# Side-chain replacements in a minibinder against a Botrimarina protein

The target is the carboxypeptidase regulatory-like domain-containing protein from Botrimarina.

Target sequence: MAVGCGGPTAQVSGHARFDDGSPIKGAVRSIIFVPTDDTTAEVRQSASGSIADDGSFTLVRRKAGDGVYKGKYAVTFMILKDPKAGGLLVPEKYTFRDDTPFTVEVTGDRDDLLFELEKP

Starting binder: MKRKYVKLAADVDTGKIDFVVDGKDIEIEFDPDDPESLARAALDKGFKLAEQYYNADGLSLLRFEVL

The predicted pose of the binder on its target:
Amino acid sequence: MAVGCGGPTAQVSGHARFDDGSPIKGAVRSIIFVPTDDTTAEVRQSASGSIADDGSFTLVRRKAGDGVYKGKYAVTFMILKDPKAGGLLVPEKYTFRDDTPFTVEVTGDRDDLLFELEKP
Amino acid sequence: MKRKYVKLAADVDTGKIDFVVDGKDIEIEFDPDDPESLARAALDKGFKLAEQYYNADGLSLLRFEVL
Repeated sequence: MAVGCGGPTAQVSGHARFDDGSPIKGAVRSIIFVPTDDTTAEVRQSASGSIADDGSFTLVRRKAGDGVYKGKYAVTFMILKDPKAGGLLVPEKYTFRDDTPFTVEVTGDRDDLLFELEKP
Repeated sequence: MKRKYVKLAADVDTGKIDFVVDGKDIEIEFDPDDPESLARAALDKGFKLAEQYYNADGLSLLRFEVL
């Protein structure tokens, strides 16, 4: 049975860390793919993942394994000292779609993404 | 122009979120089954819901503009 290439979603994973190699820490450690205005994605739906202690993340839309619609994304981060009191632990530019330096085009499965953030 | 935002993570399925702004405790009660009720209730307290993302851990990631 032939499996259809180019289905609408892909499995996307990778690592995030600071640019000096140190791990990102925080009570909230989320990476969010936010569709860009010019995205070609069939559905404009964000995807997110929690960044583990080893820096690894896997993106989901709602539940494990549902992946990410293929398309163009700005990559943003929400790294907080406390879930209620906040306390941003990365430069604020990484929190906004329009200010983040990171853009990814998702065209198929990948596990090799790497994001290195400046410390605040 | 620089706008003031608050950022938090919260379980929105309970119909109540709480957070801290400038040392003050803020509590917003809403109907978790009405998708617009959080935004309306937050606005009544001076917070415009700017962004809401689902996080895989079951929490929502929220950003409010402080009005």

None of these binders has been made or assayed, and all structures and binding effects are predictions.

## Strand contacts with target I32, R62 and K84

Step 1 changes binder Y to I at position 54 and L to Y at position 61. With both applied, predicted binding falls sharply below that of the starting design, which remains the reference. Binder Y54 lies against target R62, and binder L61 against target I32 and M78. The variant cannot be placed reliably; losing one ring and crowding in another may both contribute.

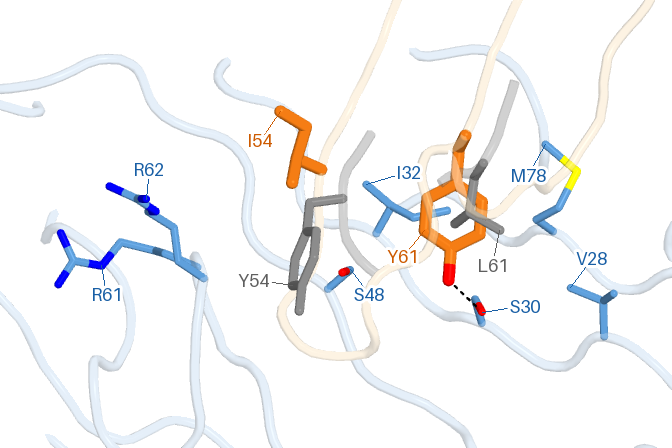
Y to I at position 54 and L to Y at position 61 (old side chains gray, new orange), with target I32, R62 and M78 in blue. Throughout, dashed lines are the polar contacts of just the one model drawn; the text counts only contacts that most of the models share.

In step 2, the binder is altered by Y to F at position 5, F to Y at position 19 and L to F at position 61. Its predicted grip is thereby loosened. The original residues meet target F96, K84 and the I32/M78 patch, respectively. The new arrangement is uncertain, but a ring at position 61 is again a suspect.

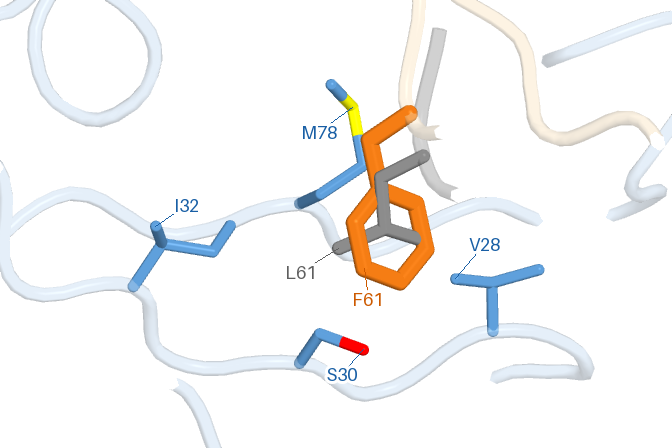
L to F at position 61, beside target S30, I32 and M78.

Step 3 brings D to S at position 18 and F to K at position 19, which decrease binding according to the structural model. Both original residues touch target K84, with binder D18 forming a salt bridge. No dependable pose emerges, though removing an acid and adding a base beside a lysine is plausibly unfavorable.

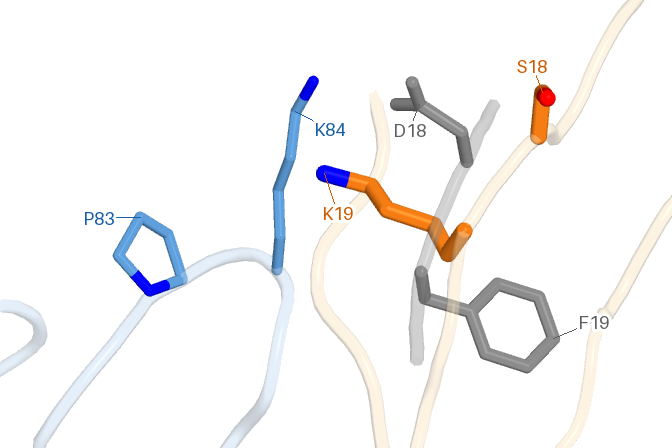
D to S at position 18 and F to K at position 19, near target P83 and K84.

Step 4 combines D to E at position 18, Y to F at position 54 and L to F at position 62, and the set seems unfavorable to predicted binding. In the reference, these residues pair with target K84, engage target S48 and R62, and graze target M78, respectively. Their replacements preserve charge, yet the complex becomes too uncertain to reveal a cause.

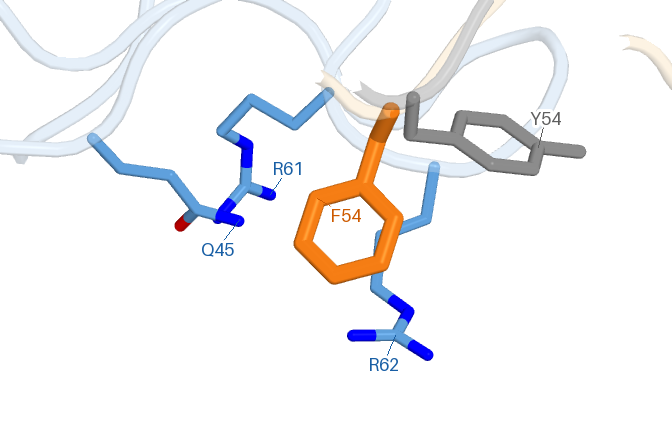
Y to F at position 54, with target Q45, R61 and R62.

## Strands 2 and 4 and the amino terminus

With E to D at position 51 and Y to H at position 54 applied in step 5, binding is predicted to be enhanced, and this variant becomes the reference. Binder H54 keeps the tyrosine's backbone hydrogen bond to target S48 and its packing against target R62, and adds a hydrogen bond to that arginine's backbone. This may help, although position 51, without lasting target contact in either form, could also contribute.

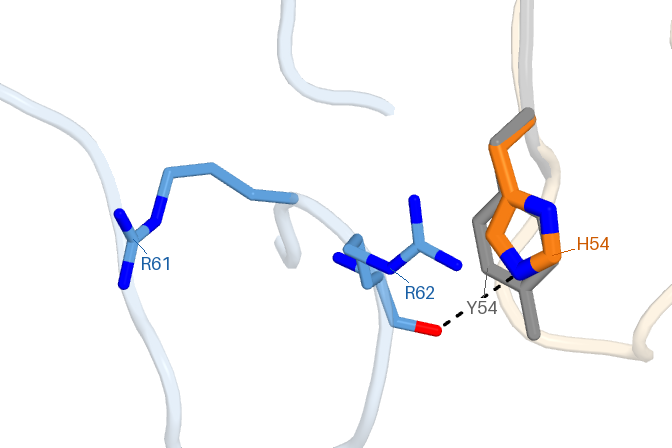
Y to H at position 54, next to target R61 and R62.

Step 6 alters the binder by D to E at position 18 and V to E at position 20, and its modelled grip loosens. Binder E18 retains the salt bridge to target K84 but not the packing, while binder E20 keeps the valine's contacts with target K84 and A85. Hydrogen bonds from binder H54 to the target R62 backbone and from binder R63 to the target T95 side chain disappear, suggesting a wider shift.

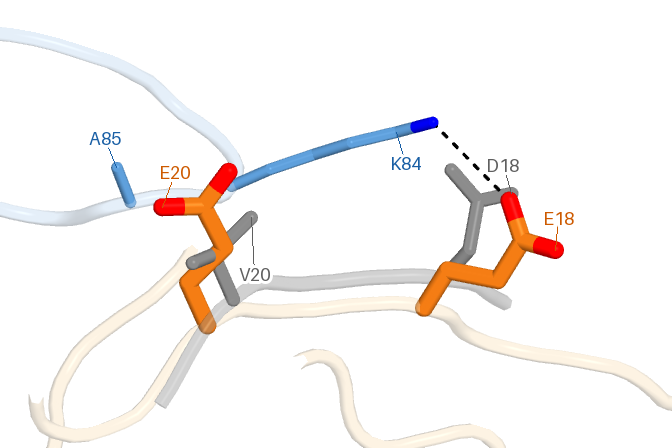
D to E at position 18 and V to E at position 20, by target K84 and A85.

Step 7 introduces H to Y at position 54, A to P at position 56 and R to I at position 63. According to the model, binding increases, and all three are carried forward. Binder P56 rests on target S48, G49 and V60, a surface alanine hardly reaches. Binder I63 trades hydrogen bonds with target T95 for packing against M78 while keeping F96. Added nonpolar contact plausibly outweighs this trade and the separation of binder K7 from target L80. The restored Y54 also bonds to the target R62 backbone, so that bond does not require histidine.

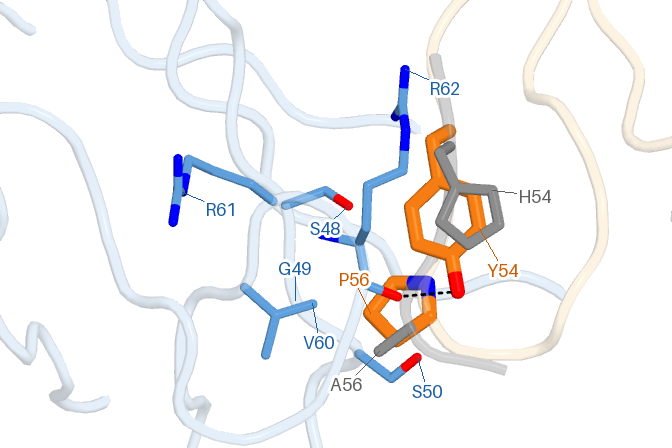
H to Y at position 54 and A to P at position 56, with target S48, G49, V60 and R62.

In step 8, K to P at position 2 and K to R at position 4 seem favorable to computed binding, and both enter the reference. The contacts do not explain this: position 2 gives up a salt bridge with target E92, and position 4 has no persistent partner before or after.

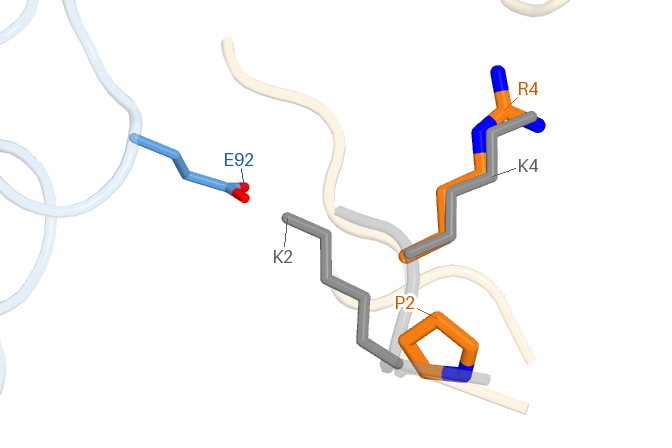
K to P at position 2 and K to R at position 4, with target E92.

## Strand 5, its neighbors and the helix

With A to S at position 39 and D to E at position 57 applied in step 9, predicted binding is reduced. Position 39 stays clear of the target, and binder E57 only begins to brush target S50. Binder A9 and P56 lose their packing against target V28 and G49, respectively, which may account for the decline.

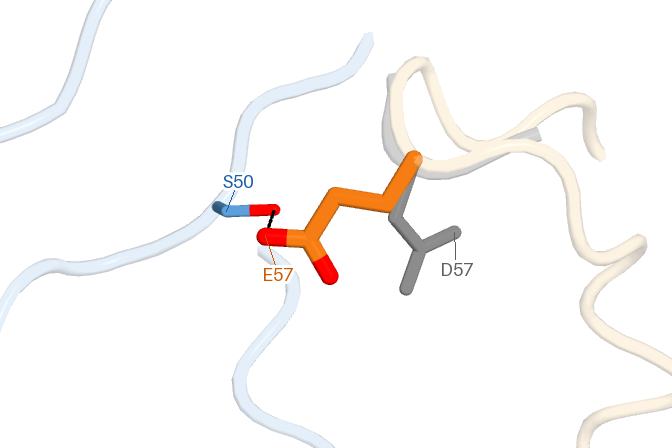
D to E at position 57, near target S50.

In step 10, the binder receives Y to F at position 5 and L to I at position 61, loosening its predicted grip. Position 5 still meets target F96, and position 61 still meets target S30, I32 and M78. The contacts thus offer no explanation; the missing hydroxyl or the altered branching could matter.

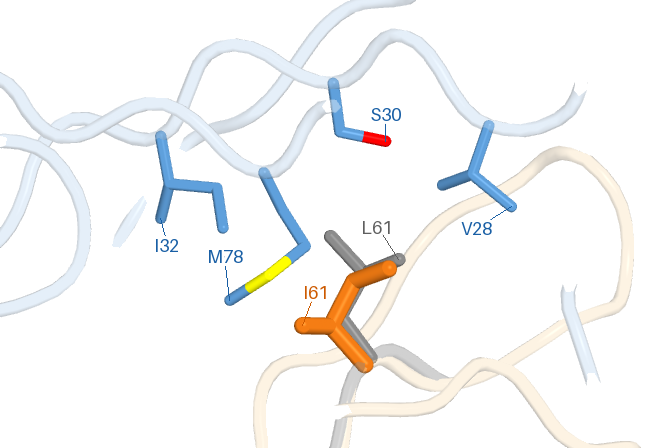
L to I at position 61, facing target S30, I32 and M78.

According to the model, D to I at position 51 and L to W at position 62 decrease binding in step 11. Binder I51 meets target F96 more fully, while binder W62 still only grazes target M78. Binder Y53 leaves target S46 for M78 and the T95 backbone, binder P56 exchanges target G49 for R62, and binder N55 loses its hydrogen bond to target S30. This rearrangement apparently costs more than it gains.

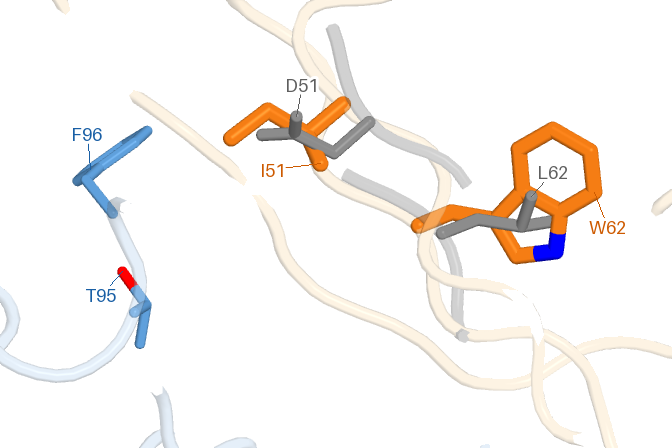
D to I at position 51 and L to W at position 62, with target T95 and F96.

In step 12, V to Y at position 20 and I to Q at position 63 seem largely inconsequential for predicted binding, and the reference stands. Binder Y20 keeps the backbone hydrogen bond with target K84 and adds packing there. Binder Q63 exchanges contact with target M78 for a hydrogen bond to the target T95 backbone. The replacements may each be neutral, or may cancel.

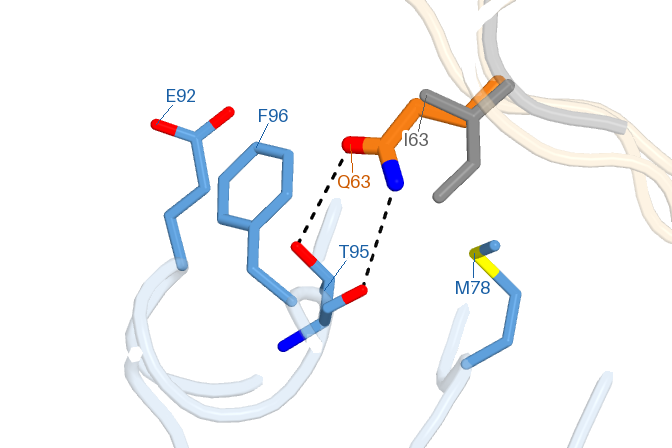
I to Q at position 63, among target M78, T95 and F96.

With E to D at position 36 and L to G at position 59 applied in step 13, computed binding is enhanced, and both are retained. Neither position holds a stable target contact before or after, so the effect is probably indirect. Binder Y54 gains target V60, binder P56 moves from target V60 to S50, and binder N55 loses its bond to target S30. Glycine may let the preceding loop settle differently.

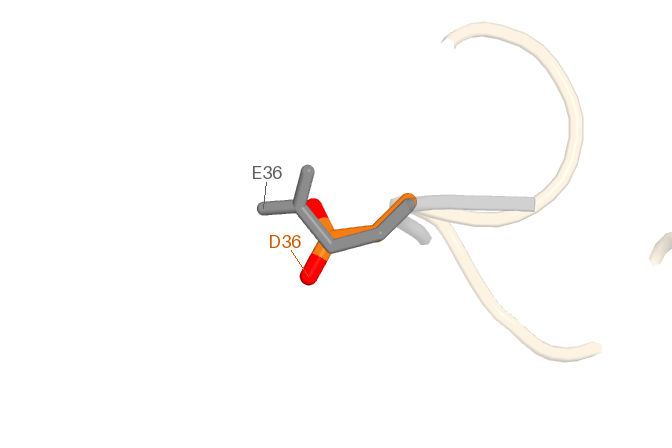
E to D at position 36, with no target residue close enough to draw.

## Strands 1, 4 and 5 and adjoining contacts

Step 14 alters the binder by F to K at position 19 and Y to H at position 53. Its predicted grip is greatly loosened. Binder F19 lies along target K84, and binder Y53 covers target I32, V34 and S46. Without a trustworthy pose, charge repulsion and poorer coverage of a nonpolar patch remain conjectures.

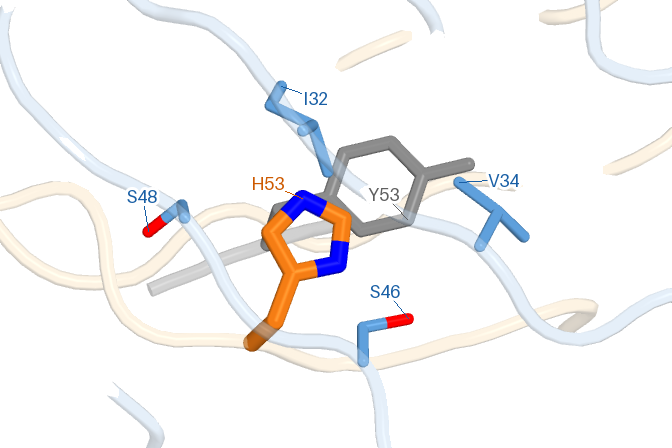
Y to H at position 53, opposite target I32, V34 and S46.

According to the model, L to D at position 8 and D to Q at position 18 decrease binding steeply in step 15. Binder L8 only skims target M78, L80, P83 and K84, while binder D18 leans on that lysine. The variant's placement is unresolved, but a charge in the largely nonpolar surroundings of position 8 could be costly.

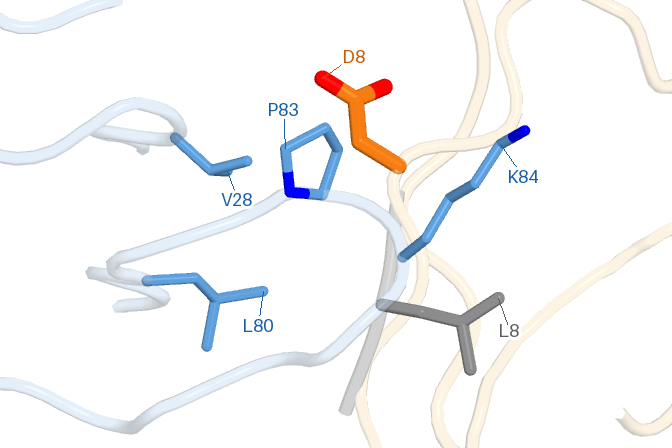
L to D at position 8, overlaid on the reference pose near target V28, L80 and P83.

Step 16 places Y to Q at position 5, L to D at position 8 and N to R at position 55 in the reference, and the set seems highly unfavorable to predicted binding. It removes the ring resting on target F96, repeats the charge at position 8, and enlarges a residue that brushes target S30. No reliable complex is available to distinguish these effects.

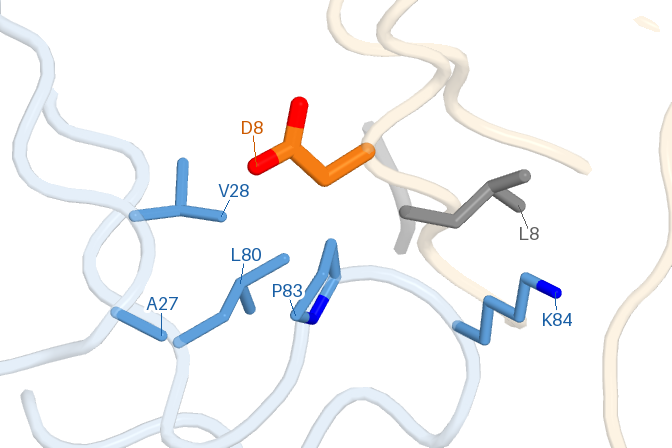
L to D at position 8, superposed on the reference pose with target A27, V28, L80 and P83.

With L to I at position 8 and L to K at position 61 applied in step 17, expected binding is strongly reduced. The new contacts are uncertain. Lysine would bring a charge to target I32 and M78, where leucine packs, although the subtler replacement at position 8 cannot be excluded as a cause.

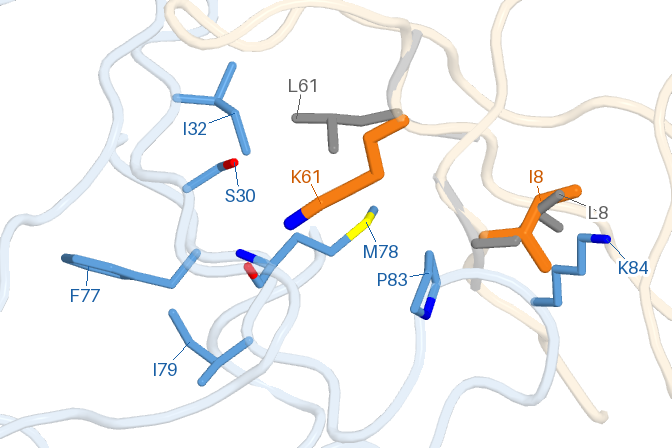
L to I at position 8 and L to K at position 61, laid onto the reference pose by target I32, M78 and P83.

In step 18, the binder is altered by Y to F at position 5 and D to W at position 57, and its modelled grip loosens. Binder F5 keeps target F96. Binder W57 gives up a hydrogen bond to target S50 and spreads over G49, S50 and V60. Binder P56 gains target V60, but binder Y53, Y54 and P56 lose target S46, V60 and S48, respectively, suggesting that the bulky ring displaces its neighbors.

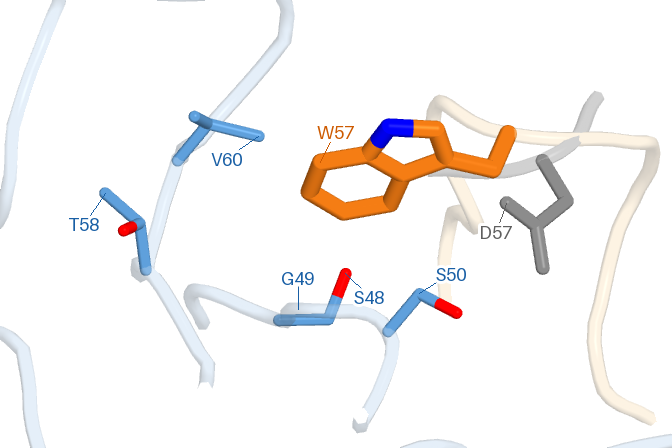
D to W at position 57, beside target G49, S50 and V60.

According to the model, L to A at position 8 and L to M at position 61 greatly decrease binding in step 19. The variant has no well-defined placement. Alanine may leave a cavity, and flexible methionine may fit target S30, I32 and M78 less well than leucine.

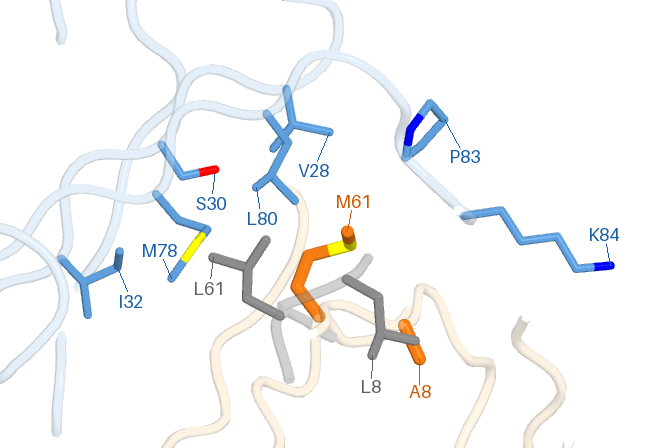
L to A at position 8 and L to M at position 61, with target I32, M78, L80 and P83.

## The interface as a whole

The best design comes from step 13 and is predicted to bind far better than the start. It differs by P2, R4, D36, D51, P56, G59 and I63.

Final binder: MPRRYVKLAADVDTGKIDFVVDGKDIEIEFDPDDPDSLARAALDKGFKLADQYYNPDGGSLLIFEVL

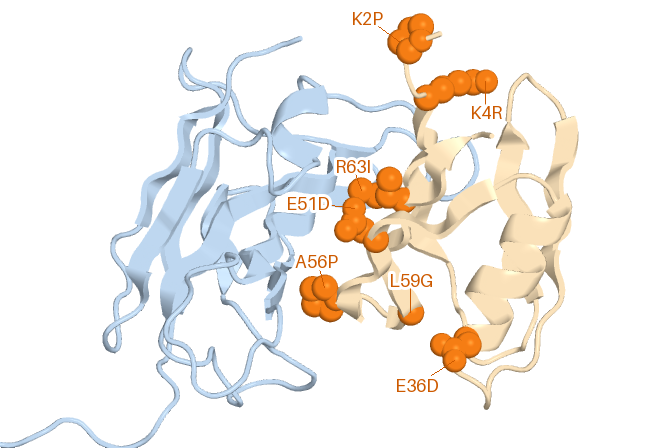
The final complex, with the target pale blue, the binder pale orange and side chains that differ from the start as orange spheres.

The predictions favor aromatic and aliphatic side chains over the target's nonpolar surface: binder Y53 on target I32 and V34, L61 on I32 and M78, I63 on M78 and F96, and Y5 on F96. Glutamine appears tolerable at position 63, at least alongside binder Y20.

Around this surface, they favor a ring capable of hydrogen bonding at binder position 54, facing target R62, and binder P56 and D57 beside target S48 to S50. Binder K7 forms a salt bridge with target E92. Binder A9 and V20 pair through their backbones with target P83 and K84, and binder D18 and F19 flank that lysine.

The predictions disfavor variants that replace binder L8 or L61, put lysine at position 19, or enlarge position 57. Because every step combines replacements, these preferences at single positions remain inferences.